Biochemist: The target is an RNA-binding S4 domain-containing protein from Enterobacterales: MKEKPTETVRLDKWLWAARFYKTRALAREMIEGGKVHYNGQRSKPGKIVELDAMLTLRQGNDERTVRIIGITEQRRPASEAVNLYEETAESIEKREKNGPGAQNERPDHAAP

The starting nanobody, numbered sequentially, is: EVQLVESGGGLVQAGGSLRLSCVASGILSKHAFLAWYRQPPGNERDWVATIYVDWIKYADSVKGRFTVSRDNAKNTLYLQMNSLEPEDTATYYCWDVLNDIWGQGTLVTVSS

Structure prediction before any mutation:
Amino acid sequence: MKEKPTETVRLDKWLWAARFYKTRALAREMIEGGKVHYNGQRSKPGKIVELDAMLTLRQGNDERTVRIIGITEQRRPASEAVNLYEETAESIEKREKNGPGAQNERPDHAAP
Amino acid sequence: EVQLVESGGGLVQAGGSLRLSCVASGILSKHAFLAWYRQPPGNERDWVATIYVDWIKYADSVKGRFTVSRDNAKNTLYLQMNSLEPEDTATYYCWDVLNDIWGQGTLVTVSS
Repeated sequence: MKEKPTETVRLDKWLWAARFYKTRALAREMIEGGKVHYNGQRSKPGKIVELDAMLTLRQGNDERTVRIIGITEQRRPASEAVNLYEETAESIEKREKNGPGAQNERPDHAAP
Repeated sequence: EVQLVESGGGLVQAGGSLRLSCVASGILSKHAFLAWYRQPPGNERDWVATIYVDWIKYADSVKGRFTVSRDNAKNTLYLQMNSLEPEDTATYYCWDVLNDIWGQGTLVTVSS
């Protein structure tokens, strides 16, 4: 029987571990408040996260769409936490159009 | 503002097929995060499928029978439903996850 301790992480803990929210309690609050969607679904804080799942989440006025590419229970430094997810190009582009200092992506022509 | 309009619902025999369309009016990002939901009579809305670019995820109950696709030039999301069962009877909705915009729905009735 295959043991899965490293792949059995709750959504609220994963969001905290990946540094999207400062505390696990805040992560739970955001999930329960409908500010986080898992694969286009409202979810519960106890949802077990899976690799390649797609999350959307709110941080104030910002929305991010990220793919889960790493799973851990440990809250890592920011430079390592970014290895747990891959933010989508649209999510980055949308935030950069709405904020100052958009630099890394050339303006791209979205479909009209 | 973006509006979503579903069409293609109707009465179909068990084992039959239908193709639903969801047409967006207004500006829709080429990378919109879109989902299909359904609401069986007297029940809550249930998730059916989500699509983002080439990433697609299906509910277990429809895997292998339903296929999501989209045509960005037409701002249209499709749901091809094959091997329909009476339990697939529901009003089907499309949802723009990031903008929290729902269509009005299209009714699918599957008779035995």

Structural biologist: All structures and binding outcomes here are computed predictions, not measurements.

Biochemist: Is the binder likely to gain or lose affinity from phenylalanine 33 to histidine with tyrosine 52 to proline?

Structural biologist: It is predicted to lose a great deal. In the starting template, Phe33 in CDR1 rests against the target's Gly40, Met54, Thr56 and Thr65, while Tyr52 in CDR2 hydrogen-bonds to target Thr88 and touches Glu90. The variant has no reliable pose, and either substitution could be responsible.

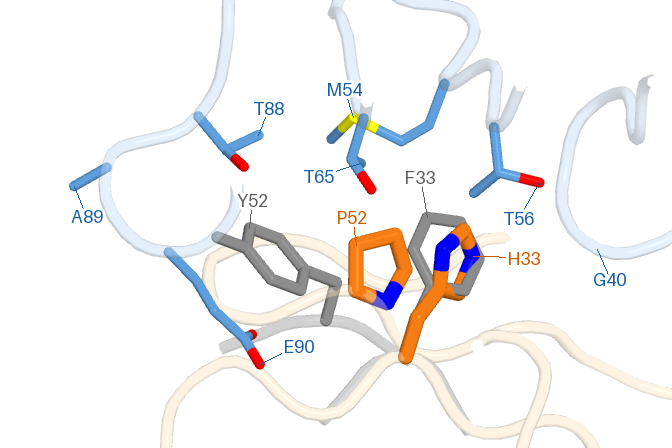
Phenylalanine 33 to histidine and tyrosine 52 to proline, overlaid on the earlier pose near Met54 and Thr88, with old side chains gray, new ones orange and target residues blue. The close-ups each come from a single predicted structure, whose polar contacts are dashed; the text counts only contacts that most of the models share.

Biochemist: Does tyrosine 52 to isoleucine alone make it a weaker binder?

Structural biologist: Yes, far weaker in the prediction, again without a dependable pose. Isoleucine probably cannot replace the broad ring lying against target Thr88 and Glu90.

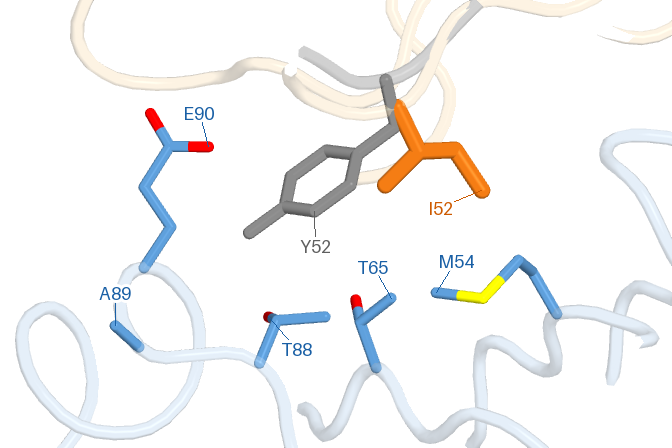
Tyrosine 52 to isoleucine, near target Met54, Thr88 and Glu90.

Biochemist: Does leucine 28 to phenylalanine leave binding intact?

Structural biologist: Yes, predicted binding is essentially untouched. Neither side chain at this CDR1 position makes lasting contact with the target. The template stays.

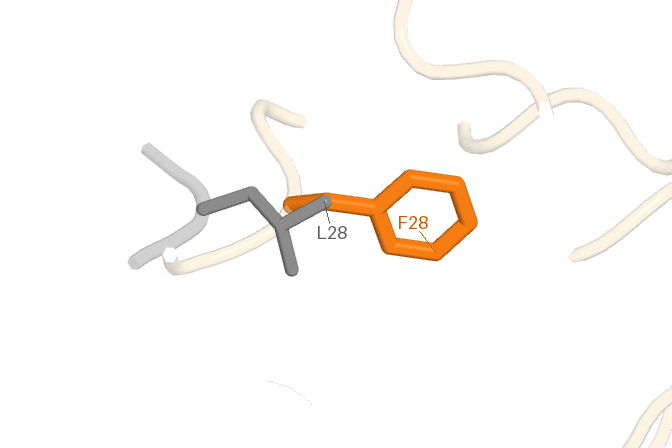
Leucine 28 to phenylalanine, with no target residue close enough to draw.

Biochemist: Does valine 97 to serine weaken the interaction?

Structural biologist: No, the modelled interaction tightens, giving a new template. Val97 in CDR3 sits against target His37 and Gly40, whereas serine only grazes Gly40. Elsewhere, binder Lys30 gains a salt bridge to Glu93, His31 reaches Lys94, and Phe33 trades Thr56 for Asn39, although framework Tyr37 and Trp47 lose hydrogen bonds to the target's backbone. The smaller residue may let the binder settle differently.

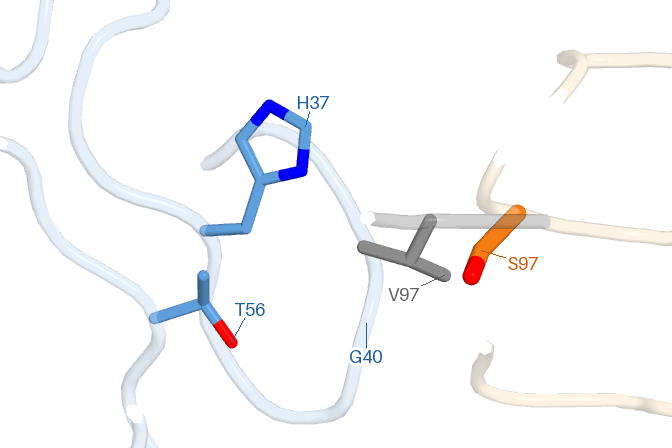
Valine 97 to serine, near target His37, Gly40 and Thr56.

Biochemist: Does phenylalanine 33 to tryptophan with aspartate 100 to glutamate strengthen binding?

Structural biologist: No, predicted binding gets weaker. Trp33 gains a hydrogen bond to target Thr56 but loses Thr65, and Glu100 in CDR3 forms a salt bridge to target Arg42 where aspartate had no stable partner. Binder Ser97 bonds to the Gly40 backbone while Trp95 leaves that residue. The contacts do not readily explain the decline, and neither substitution is kept.

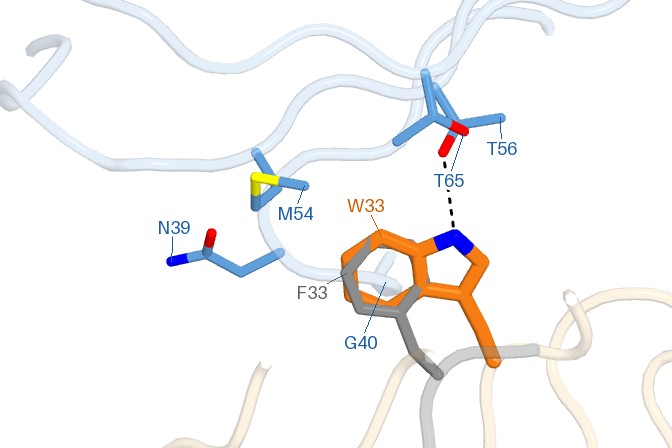
Phenylalanine 33 to tryptophan, near target Met54, Thr56 and Thr65.

Biochemist: Would you expect leucine 28 to phenylalanine to loosen this template's hold?

Structural biologist: No, the computed hold is about the same. The position still makes no persistent target contact, and leucine stays.

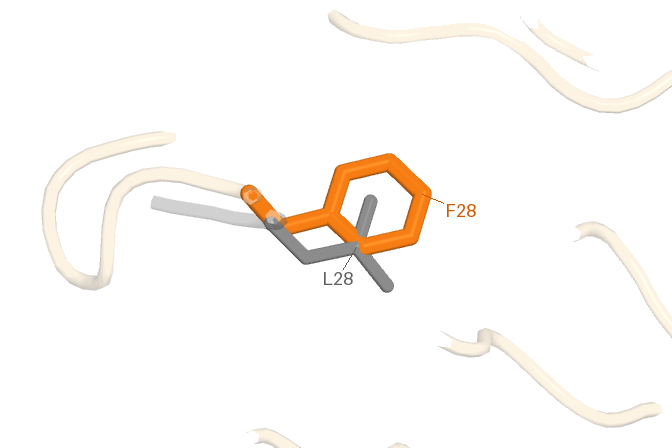
Leucine 28 to phenylalanine, with no target residue within drawing range.

Biochemist: Is affinity likely to rise or fall with lysine 30 to asparagine plus valine 53 to threonine?

Structural biologist: It is predicted to fall. Lys30 in CDR1 pairs with Glu93 on a target helix, while neutral Asn30 merely brushes Glu90. Position 53 in CDR2 touches target Glu90 either way. The lost salt bridge is the likelier cause, though this step does not isolate it.

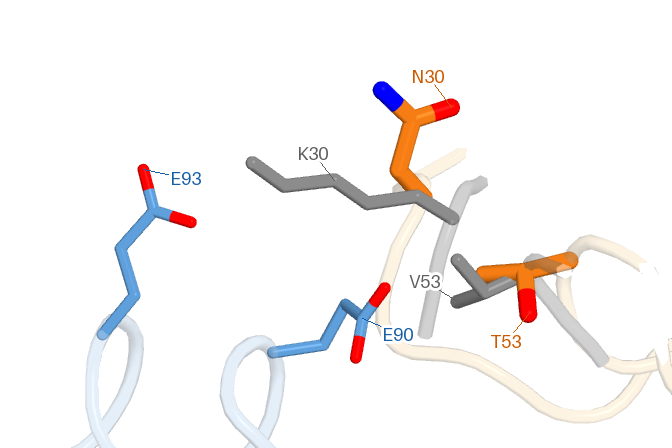
Lysine 30 to asparagine and valine 53 to threonine, near target Glu90 and Glu93.

Biochemist: Does phenylalanine 33 to leucine with aspartate 100 to asparagine make a weaker binder?

Structural biologist: Yes, much weaker by prediction, with no convincing pose. Binder Asp100 has no regular partner, so I suspect the loss of the flat ring covering target Asn39, Gly40, Met54 and Thr65. The template keeps both original residues.

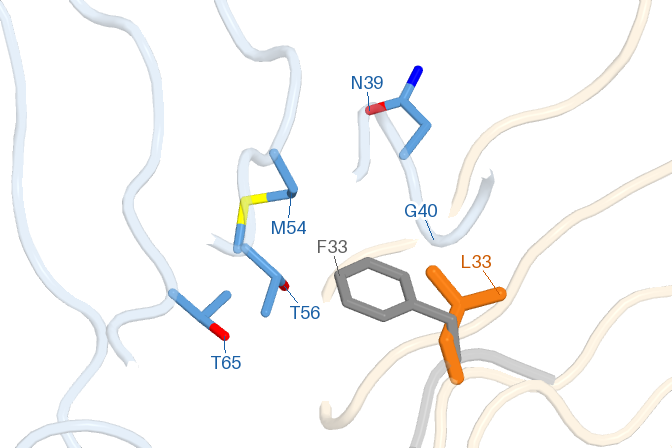
Phenylalanine 33 to leucine, overlaid on the earlier pose near target Asn39, Gly40, Met54 and Thr65.

Biochemist: Does binding survive histidine 31 to aspartate with threonine 50 to serine?

Structural biologist: Yes, and it is predicted to improve, so both enter the template. His31 in CDR1 leans on target Glu90 and Lys94; aspartate keeps the first contact and turns the second into a salt bridge. Ser50 in CDR2 hydrogen-bonds to the backbone of target Asn39, which threonine scarcely reaches. Binder Trp95 and Ser97 also gain contacts at His37, and Ser97 at Ggly40. Either substitution could be helping.

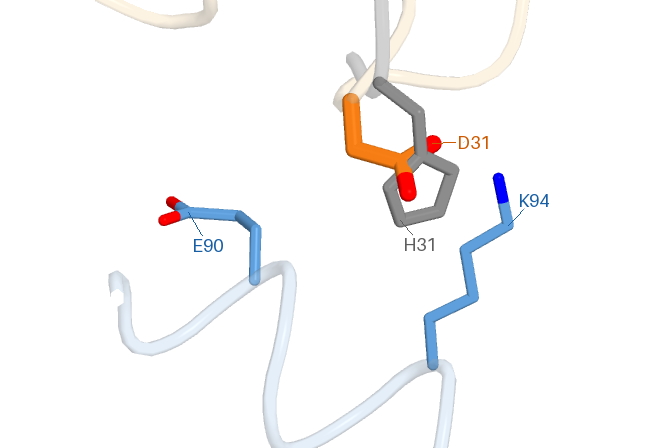
Histidine 31 to aspartate, near target Glu90 and Lys94.

Biochemist: Does tyrosine 52 to tryptophan weaken the interaction?

Structural biologist: No, it tightens in the model, and this becomes the template. Tyrosine touches target Thr65 and hydrogen-bonds to Thr88; tryptophan lies against Met54 and Thr88, perhaps benefiting from more nonpolar surface. The pose shifts. Binder Asp31 trades its salt bridge for hydrogen bonds to the Ala89 and Glu90 backbone, Ser29 replaces Val53 against Glu90, and Ser97 loses its bond to His37.

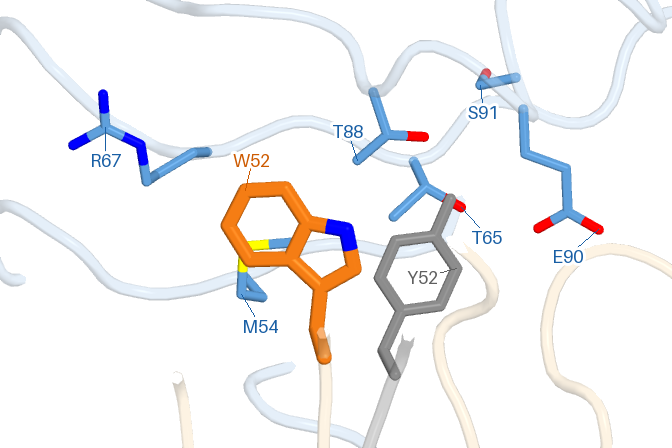
Tyrosine 52 to tryptophan, near target Met54, Thr65 and Thr88.

Biochemist: Does valine 53 to lysine with serine 97 to valine strengthen binding?

Structural biologist: Yes, predicted binding strengthens, and both carry forward. Position 53 has no steady target contact before or after. Ser97 now hydrogen-bonds to target Thr56, and valine keeps only the packing there. Valine may suit the shifted pose, or lysine may complement nearby target glutamates from a distance; the contacts do not decide it.

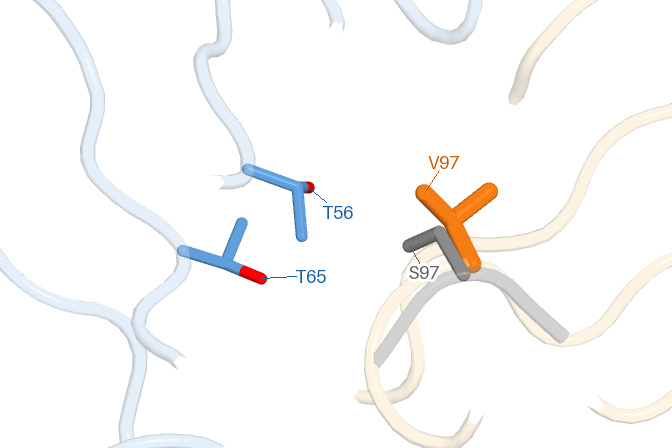
Serine 97 to valine, near target Thr56 and Thr65.

Biochemist: Would you expect leucine 98 to glycine to loosen the hold?

Structural biologist: Yes, the predicted hold loosens sharply. In this template, Leu98 in CDR3 nestles among the target's strand residues Glu63 and Arg64 and helix residues Glu90, Ser91 and Lys94. Glycine retains only the backbone hydrogen bond to Lys94, suggesting that the side chain's packing matters greatly.

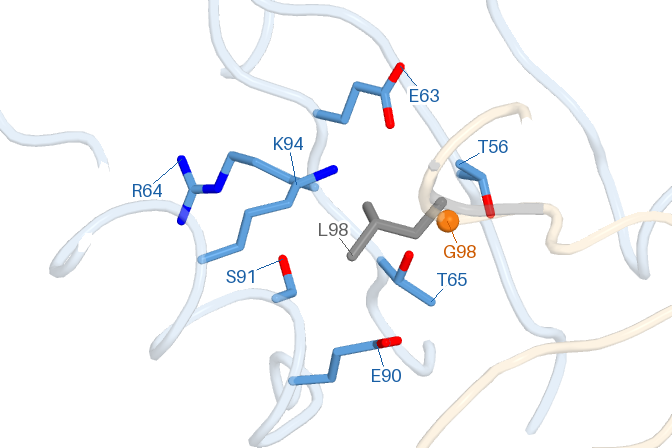
Leucine 98 to glycine, near target Glu63, Arg64, Glu90, Ser91 and Lys94.

Biochemist: Is affinity likely to be gained or lost with serine 50 to threonine and tryptophan 52 to tyrosine?

Structural biologist: A large loss is predicted, with no trustworthy pose. The template uses Ser50 to bond to the target's Asn39 backbone and Trp52 to cover Met54 and Thr88. Threonine and tyrosine both work in the starting design, so their suitability apparently depends on the surrounding residues.

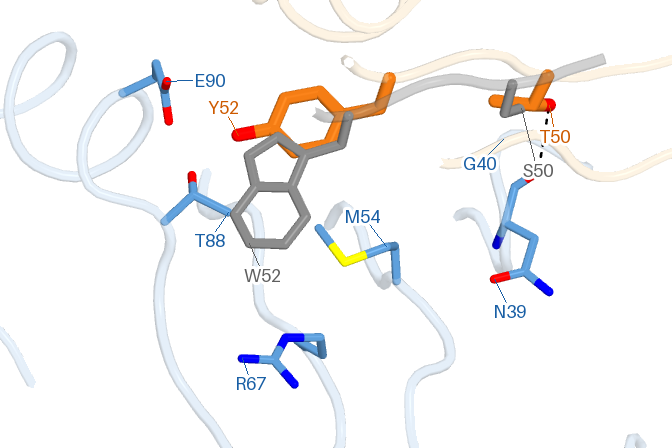
Serine 50 to threonine and tryptophan 52 to tyrosine, near target Asn39, Met54 and Thr88.

Biochemist: Does asparagine 99 to lysine make it a weaker binder?

Structural biologist: Yes, far weaker as modelled. Asn99 in CDR3 hydrogen-bonds to both target Glu90 and Lys94, while lysine hardly touches either. An amide can donate and accept hydrogen bonds, which suits this oppositely charged pair; lysine only donates and may be repelled by Lys94.

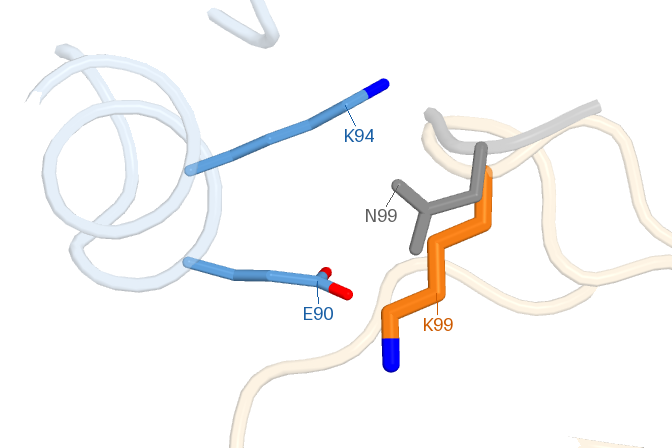
Asparagine 99 to lysine, near target Glu90 and Lys94.

Biochemist: Does aspartate 31 to serine with leucine 98 to aspartate leave binding intact?

Structural biologist: No, predicted binding is severely impaired, and no pose is credible. Serine may miss the bonds Asp31 makes to the target's Ala89 and Glu90 backbone, while Asp98 would replace leucine's packing with a negative charge near target Glu63 and Glu90. Their effects cannot be separated.

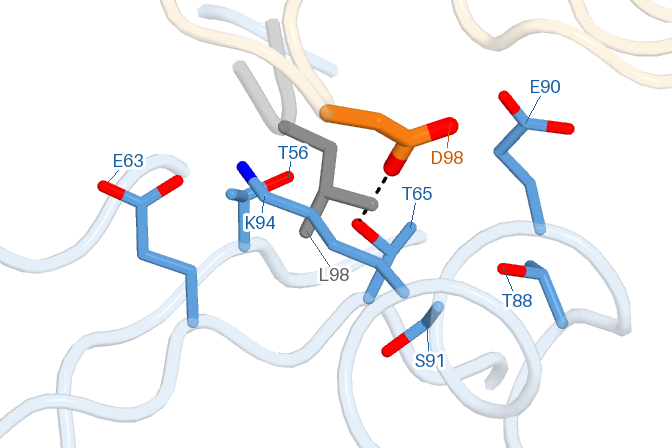
Leucine 98 to aspartate, near target Glu63, Glu90 and Lys94.

Biochemist: Does leucine 98 to phenylalanine weaken the interaction?

Structural biologist: Yes, the computed interaction weakens greatly, leaving no reliable pose. Hydrophobicity alone seems insufficient: the rigid ring may not fit where leucine does, between target Glu63, Arg64 and the helix bearing Lys94. Leucine stays.

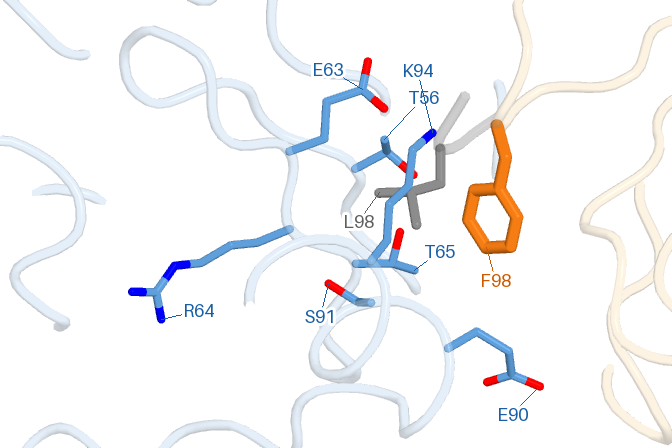
Leucine 98 to phenylalanine, near target Glu63, Arg64 and Lys94.

Biochemist: Does tryptophan 95 to leucine strengthen binding?

Structural biologist: No, predicted binding stays about the same. Trp95 in CDR3 rests on target His37. Leucine loses that contact, but binder Val97 picks it up, possibly compensating. The template keeps tryptophan.

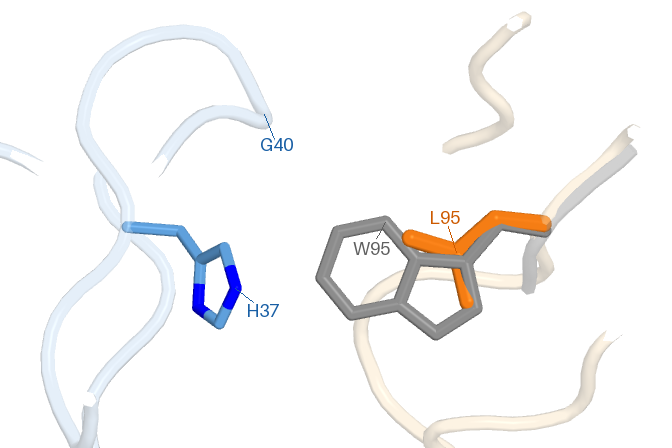
Tryptophan 95 to leucine, near target His37 and Gly40.

Biochemist: Which design is best overall?

Structural biologist: The current template, predicted to bind far better than the start. It carries Asp31, Ser50, Trp52 and Lys53, with position 97 back to valine: EVQLVESGGGLVQAGGSLRLSCVASGILSKDAFLAWYRQPPGNERDWVASIWKDWIKYADSVKGRFTVSRDNAKNTLYLQMNSLEPEDTATYYCWDVLNDIWGQGTLVTVSS

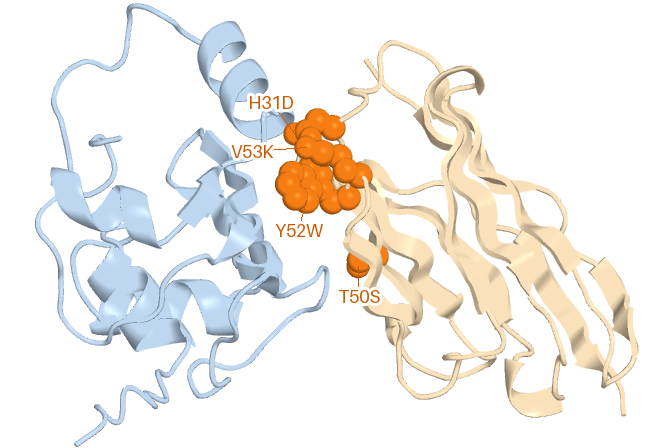
The final complex, with the target pale blue, the binder pale orange and side chains that differ from the start as orange spheres.

Biochemist: What does this target want from a binder?

Structural biologist: The predictions favor aromatic cover around target Met54, from binder Phe33, Trp52 and Trp55, with Tyr37, Trp47 and Ser50 hydrogen-bonding to the target's backbone at Asn39 and Gly40. At the target helix, they favor Asp31 bonding to the backbone, a leucine-sized hydrophobe at 98, and Asn99 bridging Glu90 and Lys94.

They disfavor shrinking or enlarging Leu98, putting lysine at 99, or isoleucine at 52. Every replacement of Phe33 also fares worse, though always alongside another substitution. Binder positions 28 and 95 tolerate the changes tried, and the preference at 97 seems to depend on context. An added salt bridge or hydrogen bond does not by itself ensure better predicted binding.